# UspA mutants: reading the interface of a 73-residue minibinder

A leucine at the end of an exposed target strand is the natural landmark of this site: a greasy side chain with polar neighbours, beside a strand edge that a binder can extend. The target is the bacterial universal stress protein UspA, possibly one domain of it. Nothing here has been tested at the bench; the structures, and every effect on binding, are a model's predictions.

Target sequence: MEDREQVSLTADSAERHDRMFKHIICPTDLKNRSDMAVKKAIQIAHQFGSKITLLNVHEEFMDKGEREMLRVSVNKMKEKYKQVAFESKEEMKAVIHQFHADDIEVDYLLHSGKPEIAIVEVAKQIGPDLIVMCTDGRNSIMDFVVGTITEHVINASPCPVLVIPNRK

Starting binder sequence: MKKEIKIKVYRVGNVTVYFAPDGSVLVTKSKGKTLSKEEALELMKLFLDEKLEPDIELAEKLVKKLKKKLKKQ

Computed backbone of the complex, before any changes:
């Protein structure tokens, strides 16, 4: 049976809890629409003394058909991955600097594959206390693309998930 | 003066969903790493500076989707 409840919160009841969220994973696509999730993750980390792993997921650098048709060598794929990883890390560092969060311990991780699979896989591997992620699209978890990714992560996540709407 | 925000809380099986005024949603489970209600509400207090009302329609849709997933197991 489901329960429904409404709770009123006030500003005078806020407390610092340095041990609640030791490690946060924040997936980002490095676009303005995901900045709200990063900003919120930083706010949480400042409040609770958390470490952040910023996770950038690339679905594919070159699809399977292109690799087979062009006969791209394994060494060329490794060099491309290193280039993307360097660029991704530099972009993520710039976001941290932009939000004045250089005082936070941040790990930068690049992963390939489908976002909903990669986010859960990394969370199972690292064991964070919280995933902070943003929806894509027009301020709705129900967006066809973003809703599917968010729904999968919520279902499969080994820890709490905080979903931030992309409203502006 | 006190700022007051209203948090909607839904419990479906082992899943608890907290809805903040800005449309943010916190989902906790009783299995794996989790948060107590007290800890979840402490996190939600970080949204006290938001002016938005909770998106009730979005919350109901998410709860319905979660209920369907639980029944299919």
């Amino acid at each position: 049976m489901e329960d429904r409840e409404q709770v009123s919160l006030t500003a005078d009841s806020a407390e610092r809890h340095d041990r609640m969220f030791k490690h946060i994973i924040c997936p980002t696509d490095l676009k303005n629409r995901s900045d709200m999730a990063v900003k919120k993750a930083i706010q949480i980390a400042h409040q609770f003394g958390s470490k952040i792993t910023l996770l950038n997921v690339h679905e594919e650098f070159m699809d399977k058909g292109e690799r087979e048709m062009l006969r791209v060598s394994v060494n060329k794929m490794k060099e491309k991955y290193k280039q993307v990883a360097f660029e991704s890390k530099e972009e993520m560092k710039a976001v941290i600097h932009q939000f004045h969060a250089d005082d936070i311990e941040v790990d930068y991780l690049l992963h390939s594959g489908k976002p909903e699979i990669a986010i859960v896989e990394v969370a199972k591997q690292i064991g964070p206390d919280l995933i902070v992620m943003c929806t894509d699209g027009r301020n709705s978890i129900m967006d066809f693309v973003v809703g599917t990714i968010t729904e999968h992560v919520i279902n499969a996540s080994p820890c709490p998930v905080l979903v931030i709407p992309n409203r502006k | 003066m006190k700022k007051e925000i209203k948090i909607k809380v839904y419990r479906v099986g082992n899943v608890t969903v907290y809805f903040a005024p800005d449309g943010s949603v916190l989902v906790t489970k009783s299995k794996g790493k989790t948060l107590s209600k007290e800890e979840a509400l402490e996190l939600m207090k970080l949204f006290l500076d938001e002016k938005l009302e909770p998106d009730i329609e979005l919350a109901e849709k998410l709860v319905k989707k979660l209920k369907k997933k639980l029944k299919k197991q």

That leucine is the target's L9. In the starting design, the binder's I5 and I7 pair with the target strand running from E2 to L9, while L41 and L48 cover L9 from the side. A second binder strand, around V25 to T28, pairs with the target's V161 to V163. Between the strands, binder helix 1 lays L43, L46 and F47 near the target's I44 and L162. Charged pairs sit around this core, such as the binder's K33 with the target's D129.

Each mutant below is built on the parent, the best design so far.

## 1. K3G and E4P

The mutant carries K3G and E4P, both in the loop before binder strand 1, and is predicted to be harmless: it ranks about level with the parent, which stays. K3 pairs backbone to backbone with the target's A11, and E4 hydrogen-bonds to S8. G3 has no steady contact, and P4 only grazes L9 and T10. K2 also loses its salt bridge with D12. This loop edge probably contributes little, since its losses cost so little.

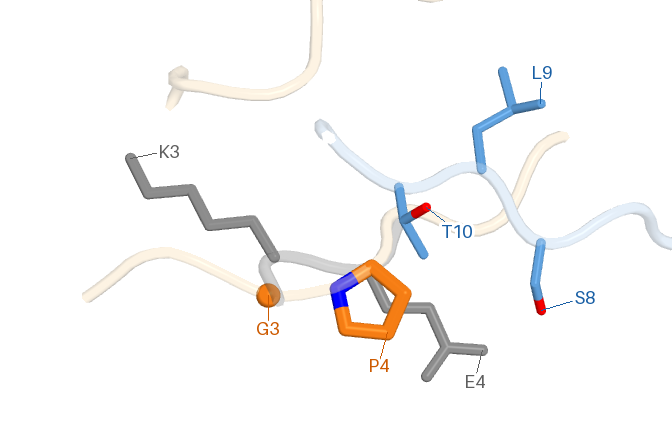
Close-up of K3G and E4P, old side chains gray and new ones orange, with the target's S8, L9 and T10 in blue. The close-ups each come from a single predicted structure, whose polar contacts are dashed; a bond that most other predictions lack is treated as absent in the text.

## 2. I5Y, K8L, L26E and E39D

With I5Y and K8L in strand 1, L26E in strand 3 and E39D in helix 1, the modelled interface deteriorates badly, and the parent stays. In the parent, I5 pairs with the target's L9, K8 reaches Q6, L26 covers L162 and E39 lies against M20. The model finds no placement of the mutant it can trust, so there are no new contacts to compare. L26E puts a charge where a greasy side chain meets L162, a plausible part of the problem, but the four mutations are not separated.

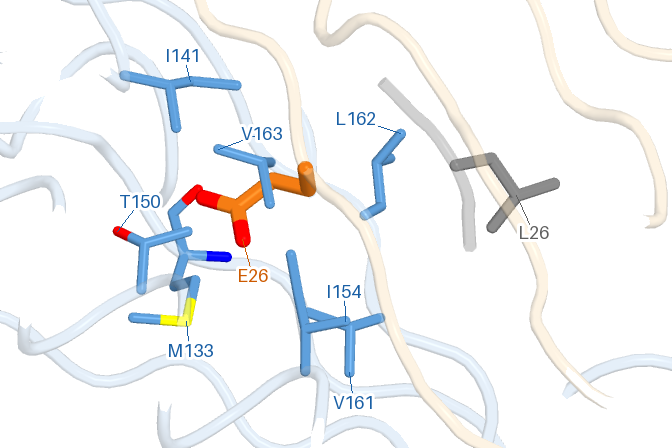
Close-up of L26E, laid onto the earlier design's pose, with the target's M133, I141, T150, I154, V161, L162 and V163.

## 3. K8P and V9I

K8P and V9I are neighbours in binder strand 1, and together they make a better predicted binder. Both carry forward into the new parent. K8 hydrogen-bonds to the target's Q6; P8 keeps only a light touch on E5 and Q6. V9 pairs backbone to backbone with E5, and I9 keeps that pairing while also lying against E5 and V7. The larger greasy side chain may help by covering more of V7, though K8P could share the credit. Elsewhere, D22 gains a salt bridge with K40.

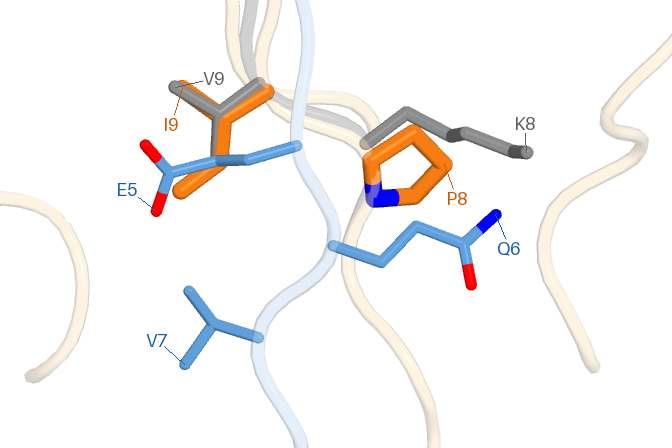
Close-up of K8P and V9I, with the target's E5, Q6 and V7.

## 4. I9V, V25P, L26I and Q73K

Here I9V reverses a mutation the parent has just gained, V25P and L26I alter strand 3, and Q73K changes the binder's last residue. Computed binding goes down by a large margin, so the parent stays. V9 and I26 keep their predecessors' contacts. P25 still pairs with the target's V163 and also leans on it, while K73 loses a hydrogen bond to N155. These contacts do not account for so large a drop. Proline generally suits strands poorly because its backbone nitrogen carries no hydrogen, so V25P is a suspect, not a proven cause.

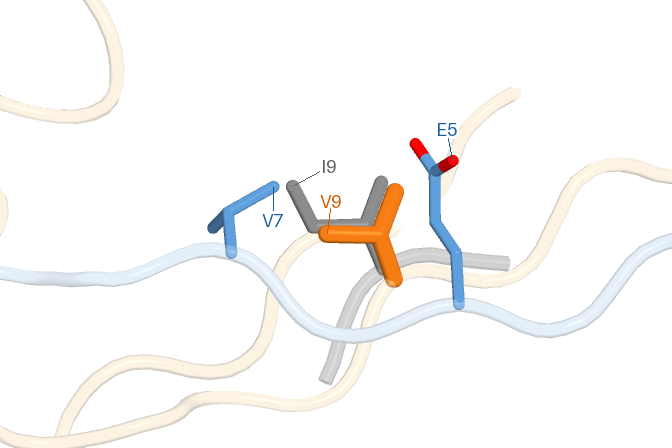
Close-up of I9V, with the target's E5 and V7.

## 5. R11K, V25P, L26I and K33P

This mutant combines R11K in strand 1, V25P and L26I in strand 3, and K33P in the loop after it. It is a far poorer predicted binder, and the parent stays. R11 pairs with the target's D3 and forms a salt bridge with E5; K11 only brushes D3. P25 touches F144, V163 and P165 but loses the backbone pairing with V163. K33 bridges to D129, whereas P33 merely rests on P158 and C159. The lost charge pairs and strand pairing may all contribute, and nothing here ranks them.

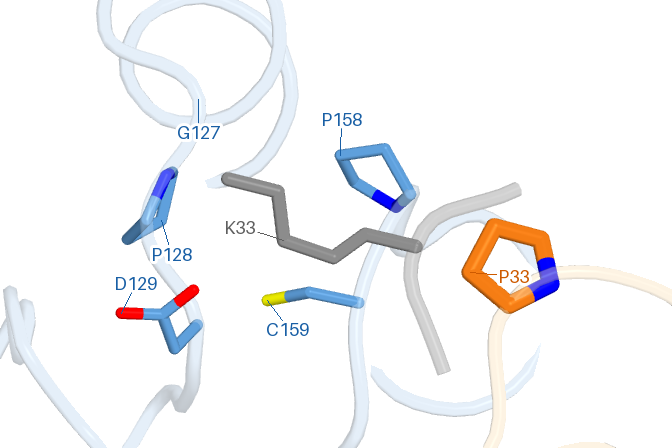
Close-up of K33P, with the target's G127, P128, D129, P158 and C159.

## 6. E4T, V25K, L35R and I56F

The set is E4T near the start of the binder, V25K in strand 3, and L35R and I56F in loops. The modelled interface deteriorates, plainly though not drastically, and the parent is kept. T4 gains a hydrogen bond to the target's T10, K25 keeps its pairing with V163 and adds contact with F144, and F56 settles on Q6. The clear local loss is at position 35: L35 covers F21 and P160, while R35 has no steady contact. Trading a greasy side chain for a charged one there may explain part of the decline.

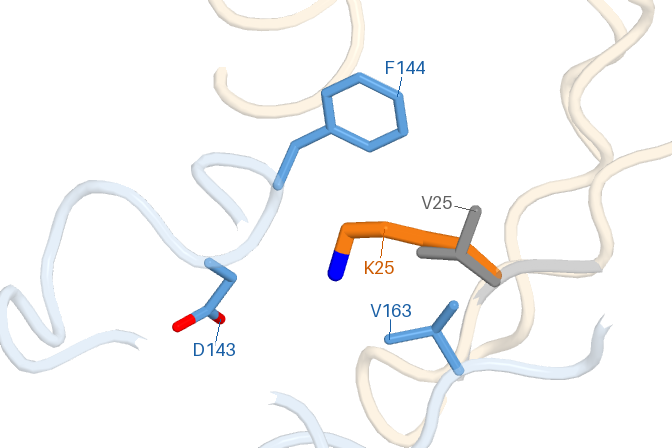
Close-up of V25K, with the target's D143, F144 and V163.

## 7. E39A and K65Y

E39A lies in helix 1 and K65Y in helix 2. Predicted binding is essentially unchanged, and the parent stays. E39 rests on the target's M20; the smaller A39 only skims M20 and F21. K65 has light contacts around M142, D143 and V146, while Y65 forms a hydrogen bond to E151. The new bond may offset the thinner contact at position 39, but the pair is not split.

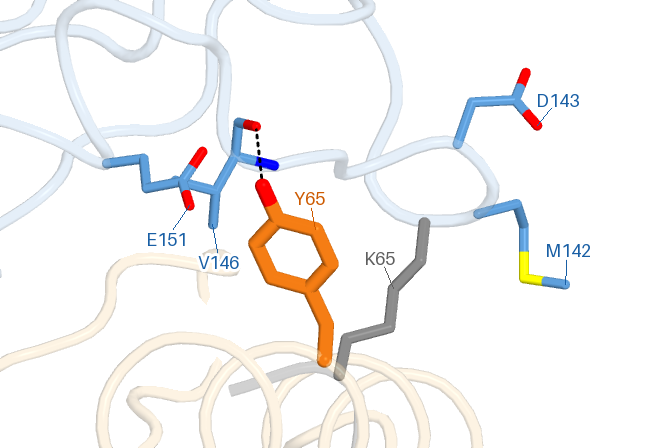
Close-up of K65Y, with the target's M142, D143, V146 and E151.

## 8. E42D, E50N, L62M and K65R

E42D is in helix 1, E50N in a loop, and L62M and K65R in helix 2. The combination is predicted to be harmless, with no real gain, so the parent stays. E42 hydrogen-bonds to the backbone of the target's E15 and lies against H17; the shorter D42 has only glancing contacts. N50 loses a slight touch on A11, and M62 moves from M142 to V146. R65 gains a salt bridge with E151, as expected of opposite charges, and this may balance the losses.

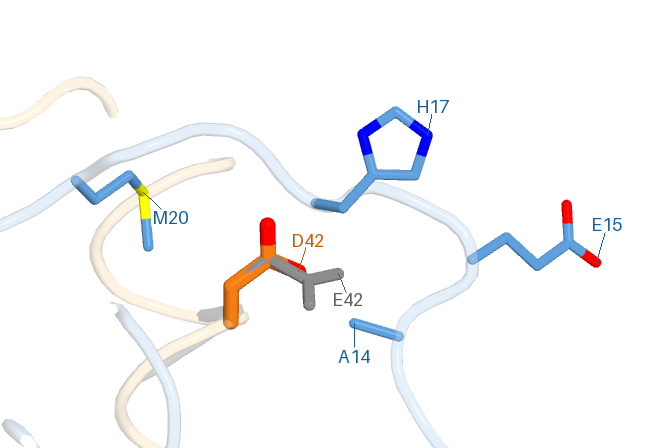
Close-up of E42D, with the target's A14, E15, H17 and M20.

## 9. L41I and L66I

L41I and L66I, in helices 1 and 2, leave computed binding about where it was. The parent stays. I41 covers the target's V7 and L9 just as L41 does, and position 66 has no steady target contact with either residue. Swapping one greasy side chain for another of the same size probably preserves what matters at position 41.

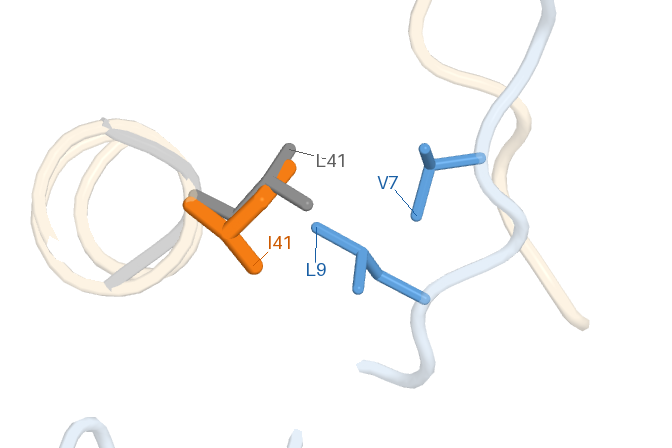
Close-up of L41I, with the target's V7 and L9.

## 10. G23K and S24P

G23K and S24P sit side by side at the start of strand 3, and together they are predicted to be very harmful. The parent stays. G23 and S24 make only light contacts. K23 lies against the target's P165 but brings its positive charge close to R167, and P24 settles on I164. Repulsion between like charges may hurt, as may a proline in the strand, but the mutant does not tell them apart.

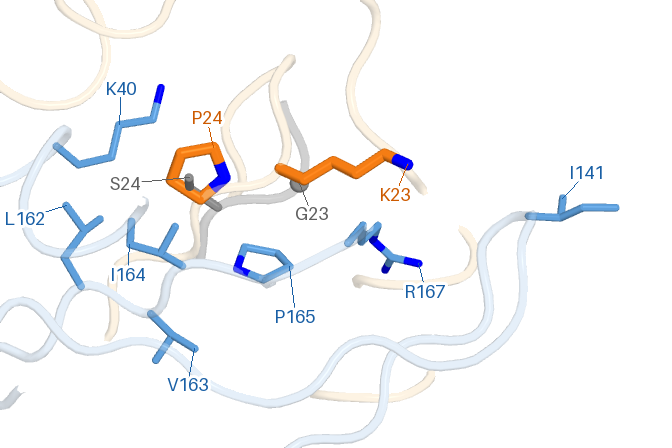
Close-up of G23K and S24P, with the target's K40, I141, L162, V163, I164, P165 and R167.

## 11. L26F, V27E, L46F and L66A

L26F and V27E fall in strand 3, L46F in helix 1 and L66A in helix 2. This is a much poorer predicted binder, so the parent stays. In the parent, L26 covers the target's L162, V27 pairs with V161 and touches I154, and L46 fits among I44, Q47 and F48. No trustworthy placement emerges for the mutant, so its contacts cannot be read. V27E sets a charge beside greasy I154, which may contribute, but L26F and L46F change the core as well.

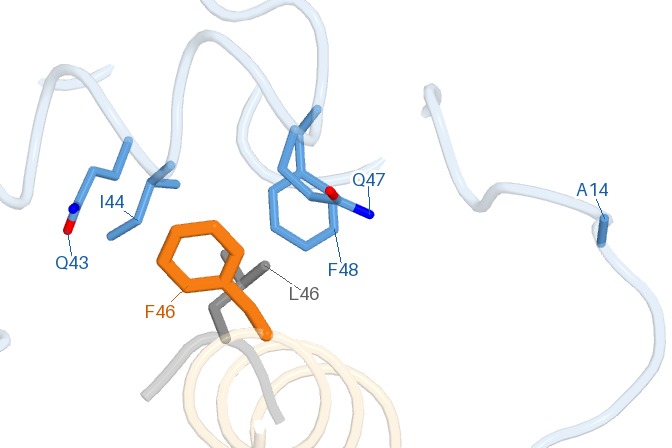
Close-up of L46F, with the target's A14, Q43, I44, Q47 and F48.

## 12. E4V and K6S

E4V is in the opening loop and K6S in strand 1. The mutant ranks about the same as its parent, which stays. V4 still rests on the target's S8, and S6 still touches Q6. Neither position seems to depend on its charge, since removing both charges changes so little.

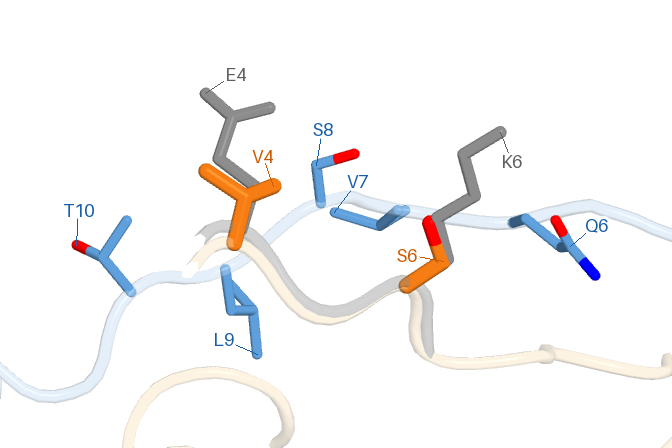
Close-up of E4V and K6S, with the target's Q6, V7, S8, L9 and T10.

## 13. K6M, L26M, L48K and L58M

K6M is in strand 1, L26M in strand 3, L48K in the loop after helix 1 and L58M in helix 2. Computed binding goes down sharply, and the parent remains. M26 still covers the target's L162, but M6 loses Q6 and M58 loses I141. L48 lies across L9, T10 and A11; K48 holds none of them steadily. Placing a charge beside greasy L9 is a likely part of the cost, though the mutations are not tested singly.

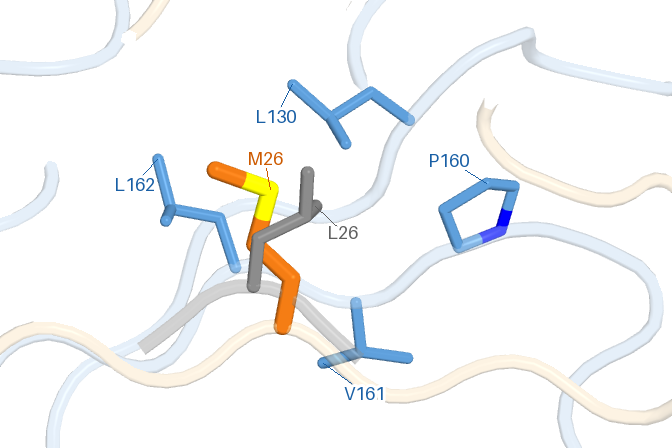
Close-up of L26M, with the target's L130, P160, V161 and L162.

## 14. I5H and K29Y

I5H in strand 1 and K29Y in strand 3 are predicted to be harmless together, and the parent stays. H5 keeps the backbone pairing with the target's L9. K29 hydrogen-bonds to the backbone of I154, N155 and S157; Y29 keeps only the bond to I154 but spreads over S157, C159 and P160. The aromatic ring's added contact may make up for the lost hydrogen bonds.

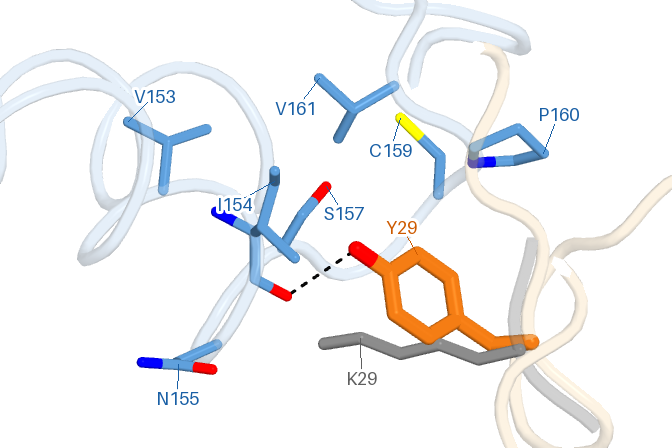
Close-up of K29Y, with the target's V153, I154, N155, S157, C159, P160 and V161.

## 15. F19A, V25T, G32V and L66I

F19A lies in strand 2, V25T in strand 3, G32V in a loop and L66I in helix 2. The modelled interface improves, and all four mutations carry forward into a new parent. T25 keeps the backbone pairing with the target's V163, and V32 now rests on P158, which G32 only grazes. Positions 19 and 66 have no steady target contact before or after. Elsewhere, D55 and E57 gain salt bridges with R167. Added greasy contact at P158 and the new charge pairs may help, but the gain cannot be assigned to any one mutation.

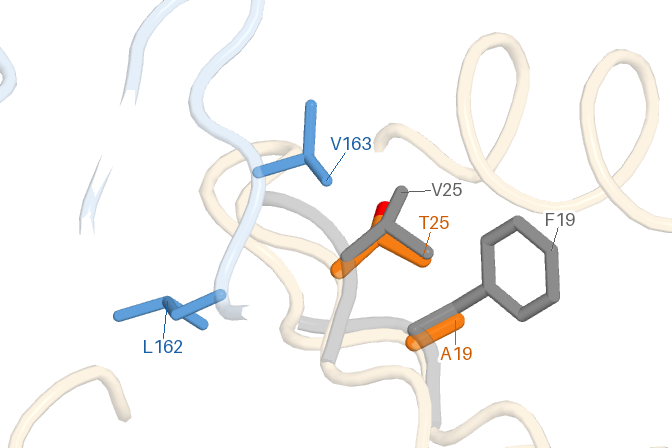
Close-up of F19A and V25T, with the target's L162 and V163.

## The best design

The last parent is the best design overall. It carries K8P, V9I, F19A, V25T, G32V and L66I, and is predicted to bind far better than the starting design.

Final binder sequence: MKKEIKIPIYRVGNVTVYAAPDGSTLVTKSKVKTLSKEEALELMKLFLDEKLEPDIELAEKLVKKIKKKLKKQ

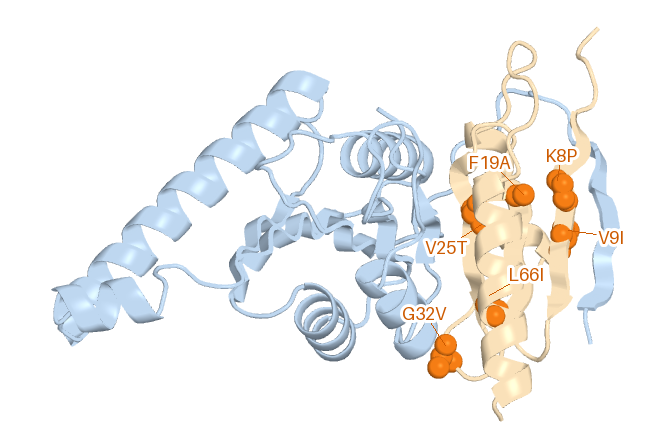
The whole final complex, target pale blue and binder pale orange, with the side chains that differ from the start as orange spheres.

## What this target wants from a binder

The predictions favor two strands that extend the target's own. Binder positions 5, 7, 9 and 11 pair with the strand from D3 to L9, and positions 25 and 27 pair with V163 and V161. At 5, histidine is tolerated alongside K29Y, so the backbone pairing may matter more than the side chain. At 9, isoleucine is present in the best design. At 25, threonine and valine both keep the pairing; both mutants with proline there fall far, and the one with lysine falls too, always with other mutations present.

Greasy side chains suit positions 41, 43, 46, 47 and 48, around L9, I44 and L162, and position 35, against F21 and P160. Leucine or isoleucine serves at 41. Charge at 26, 35 or 48 appears only in mutants that lose ground, so it is best avoided, although none of these changes is tested alone. Position 26 is not simply a matter of greasiness: isoleucine and methionine keep contact with L162, yet their mutants also do badly.

At the rim, opposite charges are the sensible choice: positive at 11 and 37 for E5, at 33 for D129 and at 67 for E2, and negative at 55 and 57 for R167. A positive charge at 23, close to R167, is a risk. Positions 4, 6, 39, 42 and 65 look more forgiving, with several changes predicted to be harmless, which leaves room to vary them while the core stays put.